Our target was a mucin binding domain-containing protein from Lactobacillus helveticus, possibly just one domain of the full protein. The site on it was a patch of beta strands and their neighbouring loops, and the binder was a nanobody of 120 residues. Every structure here was computed, and each effect on binding was judged from a model's rating of the interface, with nothing measured at the bench.

The target sequence was: MAETSENPETETQEAVINFIDLDQNGKQLTSSGVLRGMPGESINDLYSSEIPLKVIKKAGYKVVFNNFDIPGVTQRFSNNKVMIQIFTIGLSKKDSTEGNN

The starting nanobody was: QVKLQQSGGGLVQPGGSLRLSCAASESIFGLYVLGWYRQAPGNQRELVATIDYLGNINYADSVKGRFTISRDNAKNTVYLQMNNLEPGDTAVYYCNLILLSIWEPPKFYWGQGTQVTVSS

Structure prediction before any mutation:
Amino acid sequence: MAETSENPETETQEAVINFIDLDQNGKQLTSSGVLRGMPGESINDLYSSEIPLKVIKKAGYKVVFNNFDIPGVTQRFSNNKVMIQIFTIGLSKKDSTEGNN
Amino acid sequence: QVKLQQSGGGLVQPGGSLRLSCAASESIFGLYVLGWYRQAPGNQRELVATIDYLGNINYADSVKGRFTISRDNAKNTVYLQMNNLEPGDTAVYYCNLILLSIWEPPKFYWGQGTQVTVSS
């Protein structure tokens, strides 16, 4: 039988990277959407925050904290059977006096 | 449920100093960001300073060199030392705590607000 099914019963793990506006009490600016992989696989190899951050920074934001892109750390899918992994990048508007964007 | 209790605001002349305090009702540990925001009438709330669990500090450009954020872990208290105050610093100042976890959305906690007025 040809292998055509893309709906396996495997135990993939889910993760999301959320980009939030700290000036508006954590209102979501954007997200990676749901990422899926096997436990131990690198999330950093699957998803890069660079492009969304470039767009957000061009809109006048600065990064206040980022628990996804930690120097020397590879984020990996966990072996958690029911919980989605949530990474958060917190952003705030730069002072308007700088004239950026 | 963490509660944030602020103190230390008031009326001060230009060039003066104030120290804001914000005490948490329980120990803060793990992944966190503590900060100060301010809001003047008719304006959006803006970030003033943050300090995170790694000791990284951010300041708004308008307050760099004049304001200093610090934390006393033993007292579960974050401070904002405000020097060389200007009329443009007049606002309600809010203490903020963000608790981060990889298993749930961030939790935000806000202090009650403290009025700072810089006027002669």

Residues were numbered sequentially along each chain, so the nanobody positions follow no antibody numbering scheme.

In the starting model, the binder's L47 and T50 rested on the target's V64, while its V33 and L100 met the target's F65. CDR3 ran alongside the target's I86 and placed F108 by the target's L22. Each step altered the working design, meaning the best one up to that point, and was compared with it.

We began with N58Y, in CDR2, which scored above the starting design. The asparagine had made a hydrogen bond to the backbone of the target's V64, whereas the tyrosine lay against the target's K62 and V64. Nearby, the binder's Y59 gave up a backbone hydrogen bond to K62, and the binder's D61 formed a salt bridge with that lysine. An aromatic ring can cover both a valine and the hydrocarbon stem of a lysine, so better packing was a plausible source of the gain. Y58 was carried forward.

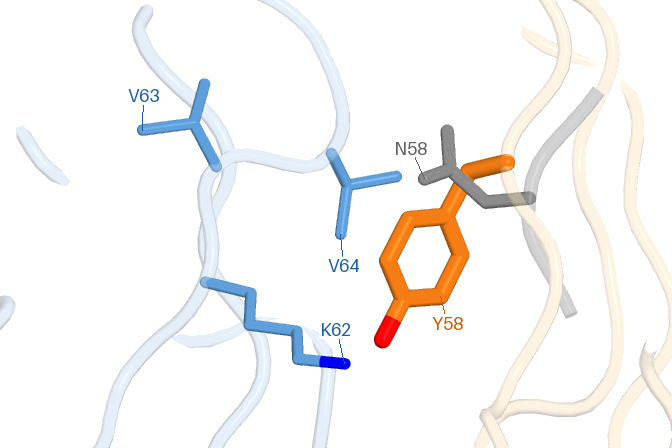
N58Y beside the target's K62, V63 and V64, with the old side chain in gray, the new one in orange and target residues in blue. Only one of the repeated predictions is pictured each time, with dashes for its possible hydrogen bonds; only those that persist from model to model count as bonds in the text.

At the same position, Y58K scored far below the working design. The lysine hydrogen bonded to the backbone of the target's V63 and V64, but the tyrosine's packing was gone, as was the salt bridge from the binder's D61. New contacts from the binder's I98 and I102 to the target's L22 and F87, respectively, did not compensate. Putting a positive charge beside the target's K62 may have added to the cost of losing the ring. The tyrosine stayed.

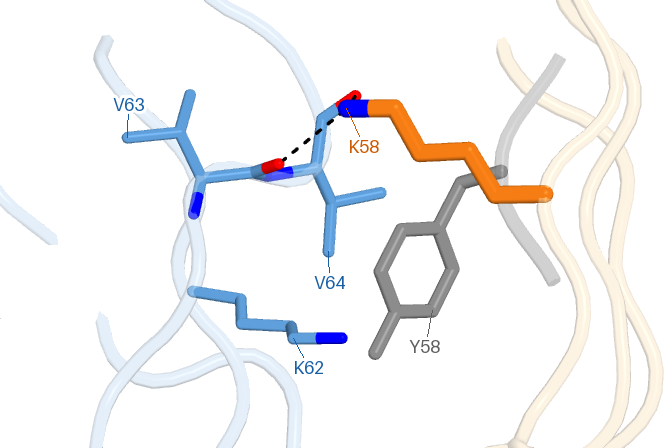
Y58K with the target's K62, V63 and V64.

Next came a pair in CDR3, L100F and P105V, and the result was a score far below that of the working design. Phenylalanine met the target's F65 and T88, as leucine had, and valine only grazed the target's I86, as proline had. The contacts therefore did not explain the drop. The ring may have been too bulky, or the loop may have needed proline's rigidity, but the two mutations could not be separated. Neither was kept.

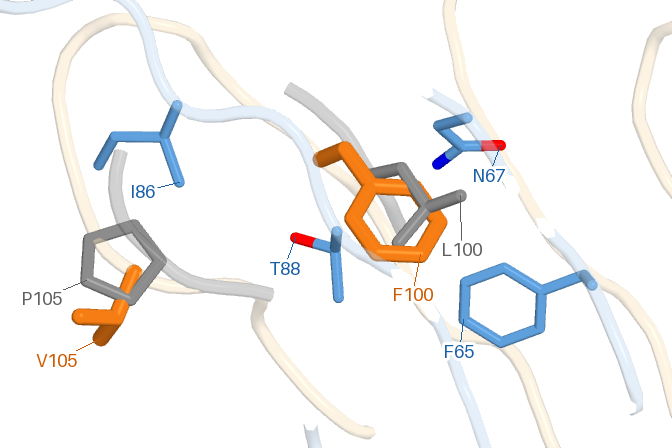
L100F and P105V near the target's F65, N67, I86 and T88.

T50E, in CDR2, scored far below the working design. Threonine had sat against the target's V64, and with glutamate the model could no longer place the nanobody with confidence. A likely reading was that a longer, charged side chain fitted poorly against a nonpolar valine, where it would have to shed water with little in return.

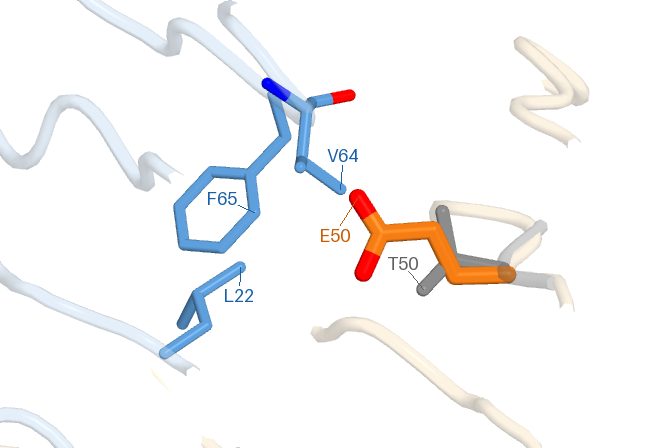
T50E laid onto the earlier design's pose, with the target's L22, V64 and F65.

In CDR1, the mutation V33G also scored far below the working design. The valine had been in contact with the ring of the target's F65, and the glycine variant yielded no reliable binding pose. Removing the side chain presumably left a gap beside that ring, and glycine's flexibility could also have loosened the binder locally. V33 remained.

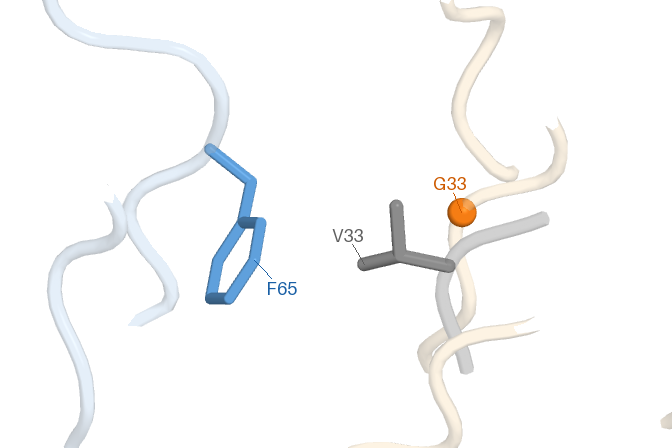
V33G next to the target's F65.

Back in CDR2, Y58V scored about level with the working design. Valine covered the target's K62 and V64, just as tyrosine had. The binder's Y59 regained its backbone hydrogen bond to K62, while the D61 salt bridge disappeared, along with the contact between the binder's L54 and the target's I70. This sharpened the picture: neither an aromatic ring nor the salt bridge seemed essential. What the two better residues at 58 shared was an uncharged surface laid over K62 and V64. With nothing gained, Y58 stayed in place.

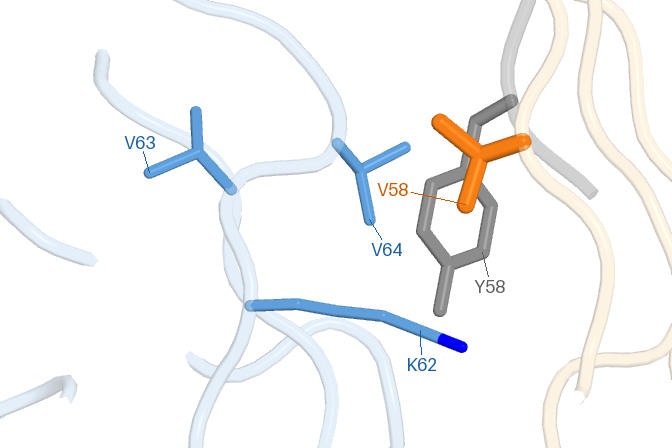
Y58V with the target's K62, V63 and V64.

With I98M, in CDR3, the design scored below the working design. Isoleucine had leaned on the target's F65. Methionine kept that contact and also reached the target's L22, but the binder's F108 lost its own contact with L22. The longer, more flexible chain may simply have displaced a useful neighbour, a reminder that an added contact can come at another's expense. Isoleucine was retained.

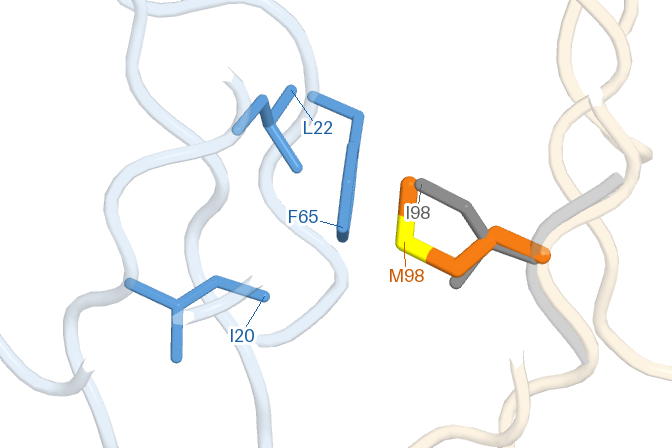
I98M among the target's I20, L22 and F65.

Further along CDR3, I102N scored above the working design. The isoleucine had been joined to the target's I86 by a hydrogen bond between the two backbones. Asparagine preserved that link and added a hydrogen bond from its side chain to the backbone of I86. A strand's edge can offer unpaired backbone groups even where its side chains are hydrophobic, and a short amide is well suited to meeting them. That was a reasonable explanation for the gain, and N102 joined Y58 in the working design.

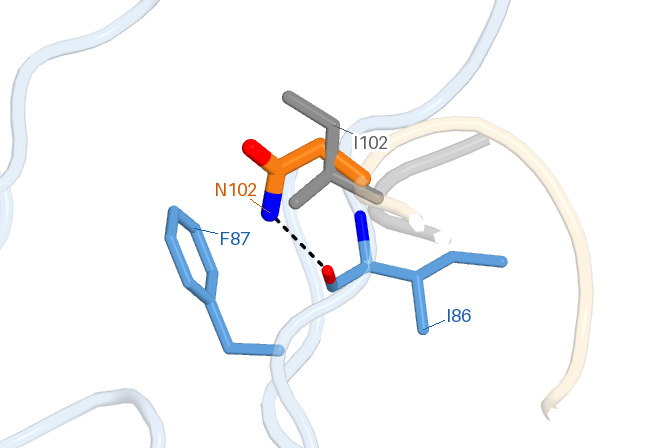
I102N alongside the target's I86 and F87.

The mutation V33T, in CDR1, scored below the working design. Threonine still touched the target's F65, so the contact partner had not changed. It has nearly the shape of valine, with a hydroxyl in place of a methyl, and that polar group was probably less comfortable against a phenyl ring. Together with the glycine result, this suggested that position 33 needed both some bulk and a nonpolar surface. Valine stayed.

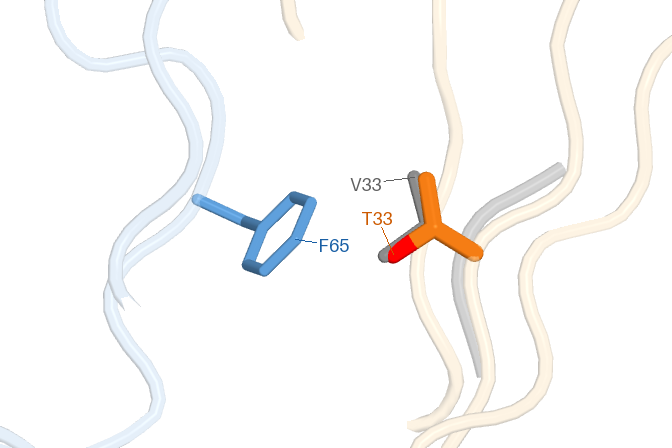
V33T next to the target's F65.

Y53N in CDR2 and L100I in CDR3 were made together, and the pair scored below the working design. The tyrosine had only brushed the target's N67 and I70, and asparagine made no lasting contact. Leucine at 100 had reached the target's F65, N67 and T88, but isoleucine, which branches closer to the backbone, no longer reached T88. The binder's L54 also came away from I70. Thinner packing could account for the decline, though neither mutation could be singled out, and both were dropped.

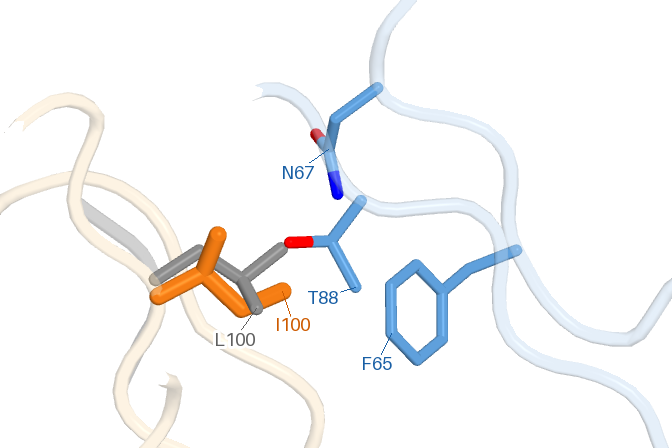
L100I with the target's F65, N67 and T88.

Two CDR3 mutations, N102L and F108E, together scored far below the working design. Before them, N102 had hydrogen bonded to the target's I86 and F108 had rested on the target's L22, N25 and G26. After them, no dependable pose emerged. Leucine has no side-chain group for hydrogen bonding, and glutamate put a charge where a ring had covered a leucine. Since the earlier designs had docked with isoleucine at 102, F108E seemed the likelier cause, but it was never tested alone. The working design was unchanged.

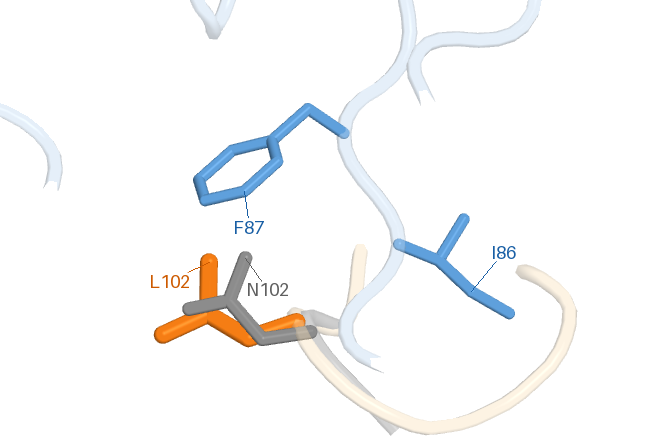
N102L laid onto the earlier design's pose, with the target's I86 and F87.

The combination of L31M in CDR1 and D52F in CDR2 scored above the working design. Position 31 made only glancing contact with the target's N67, whether it held leucine or methionine. At 52, aspartate had hardly reached the target's F65, whereas phenylalanine settled against both F65 and N67. Replacing a carboxylate with a ring beside an aromatic target residue made chemical sense, and the visible change in contacts was there, although the gain could be assigned only to the pair. Both mutations were carried forward.

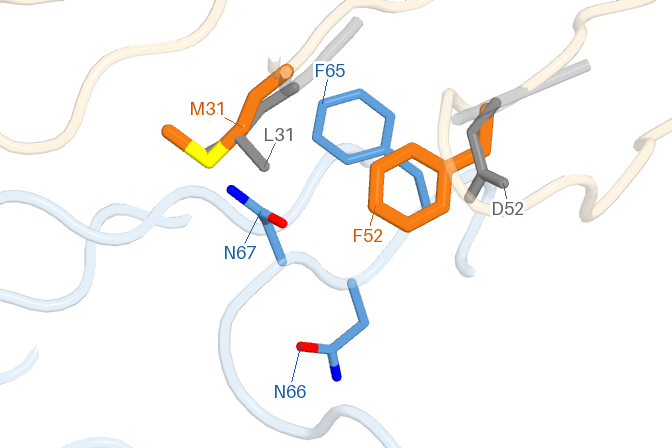
D52F and L31M near the target's F65, N66 and N67.

N102T, in CDR3, scored on a par with the working design. Threonine kept the backbone-to-backbone bond with the target's I86, lost asparagine's side-chain hydrogen bond, and instead lay against the target's Q85. That extra hydrogen bond was thus apparently replaceable. A small polar residue seemed to suit the position, whichever of these contacts it made. N102 was kept.

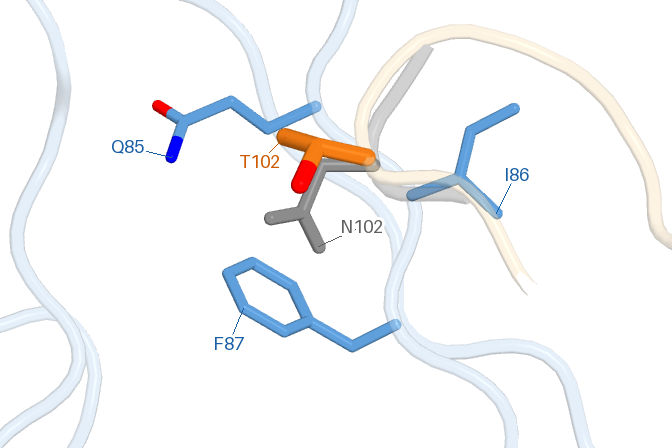
N102T alongside the target's Q85, I86 and F87.

In CDR2, L54G with Y59S left the score essentially where it had been. Leucine had touched the target's I70 and glycine did not, while position 59 had no persistent target contact as either tyrosine or serine. Unless the two effects cancelled, the contact with I70 contributed little. Neither mutation was adopted.

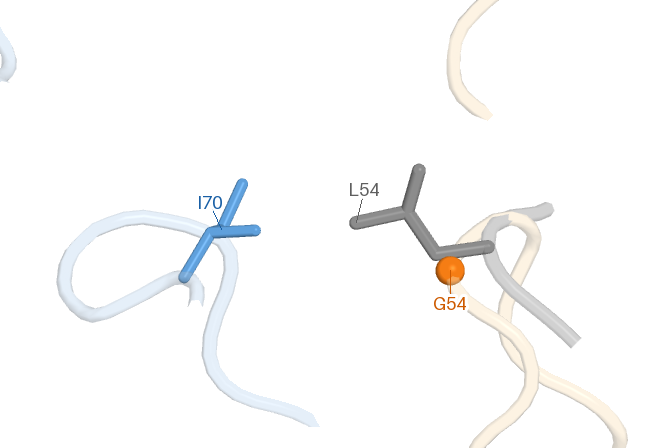
L54G near the target's I70.

E104D, in CDR3, scored neither clearly above nor below the working design. Both acids made only marginal contact with the target's I86. Shortening a side chain at the fringe of the interface while keeping its charge would be expected to matter little, and glutamate stayed.

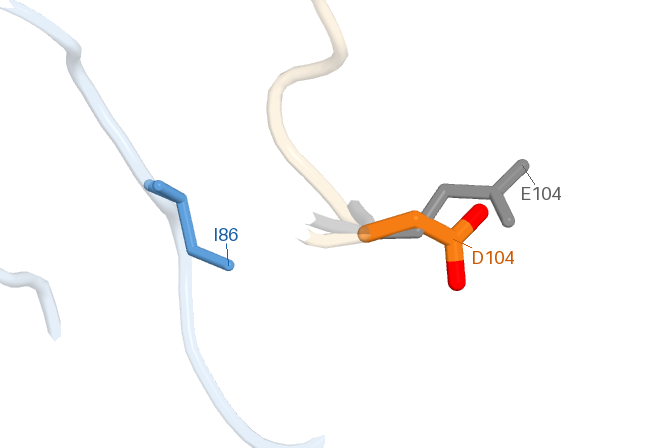
E104D near the target's I86.

The CDR2 pair T50K and L54M scored far below the working design. T50 had lain on the target's V64 and L54 on its I70, and the variant could not be docked with any certainty. The mutations were not separated, but position 54 had tolerated glycine in another pair, while glutamate alone at 50 had been enough to unsettle the pose. Suspicion therefore fell on the lysine, with a long, charged chain of either sign apparently ill suited to V64. Both were discarded.

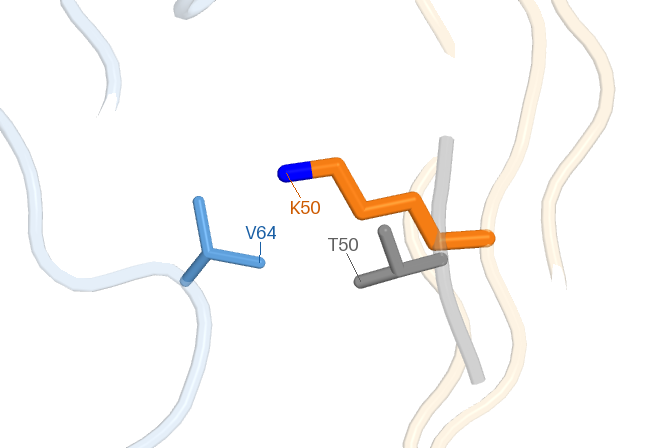
T50K laid onto the earlier design's pose, with the target's V64.

W103T, in CDR3, scored about the same as the working design. Tryptophan had spread across the target's S78, N80, M83, I84 and Q85, and threonine touched only M83. The contacts did not explain why so large a loss cost so little. Perhaps this largely polar, loop-rich surface offered a big ring little reward. Tryptophan remained.

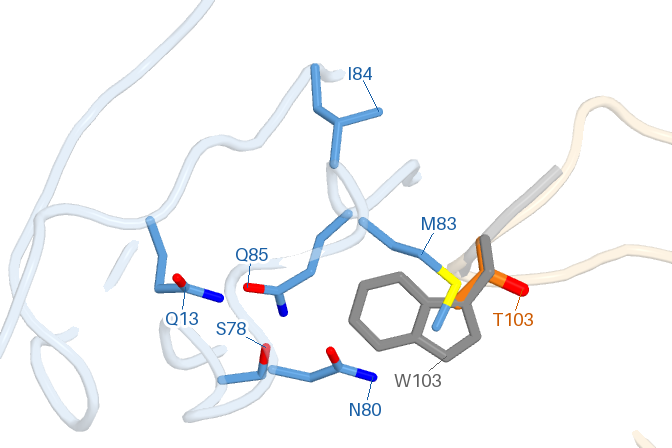
W103T with the target's Q13, S78, N80, M83, I84 and Q85.

The best design overall carried N58Y, I102N, L31M and D52F. It scored far above the start and its predicted interface was confident, although whether it really binds remained unknown.

Its sequence was: QVKLQQSGGGLVQPGGSLRLSCAASESIFGMYVLGWYRQAPGNQRELVATIFYLGNIYYADSVKGRFTISRDNAKNTVYLQMNNLEPGDTAVYYCNLILLSNWEPPKFYWGQGTQVTVSS

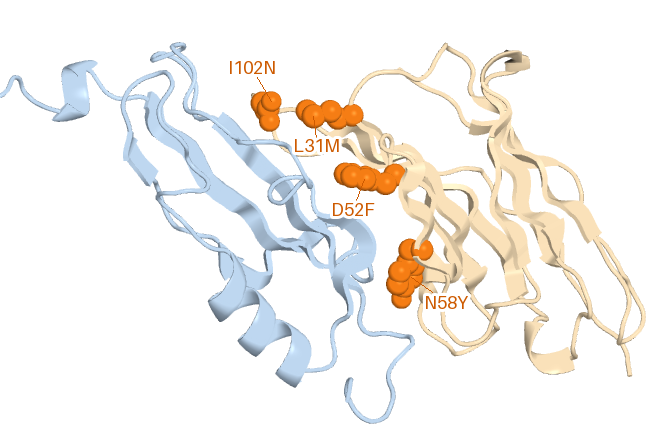
The whole final complex, with the target in pale blue, the binder in pale orange and the side chains that differ from the start as orange spheres.

So what did this target want from a binder? Above all, the predictions favored close, uncharged packing over the target's V64 and F65. On the binder, that meant a compact threonine at 50, a nonpolar valine at 33, isoleucine at 98, and tyrosine or valine at 58 covering the target's K62 and V64. Phenylalanine at 52, leucine at 100 and phenylalanine at 108 also looked favorable, on the weaker evidence of paired mutations. Along the target's I86, the model preferred a small polar residue at binder position 102, with the backbone hydrogen bond intact. Binder positions 54, 59, 103 and 104 appeared forgiving of the changes tried.

The predictions argued against long, charged side chains at binder position 50, lysine at 58, glycine or a hydroxyl at 33, methionine at 98, and probably an acid at 108. Throughout, predicted binding seemed to depend more on a good fit around V64 and F65 than on how much of the target the binder touched.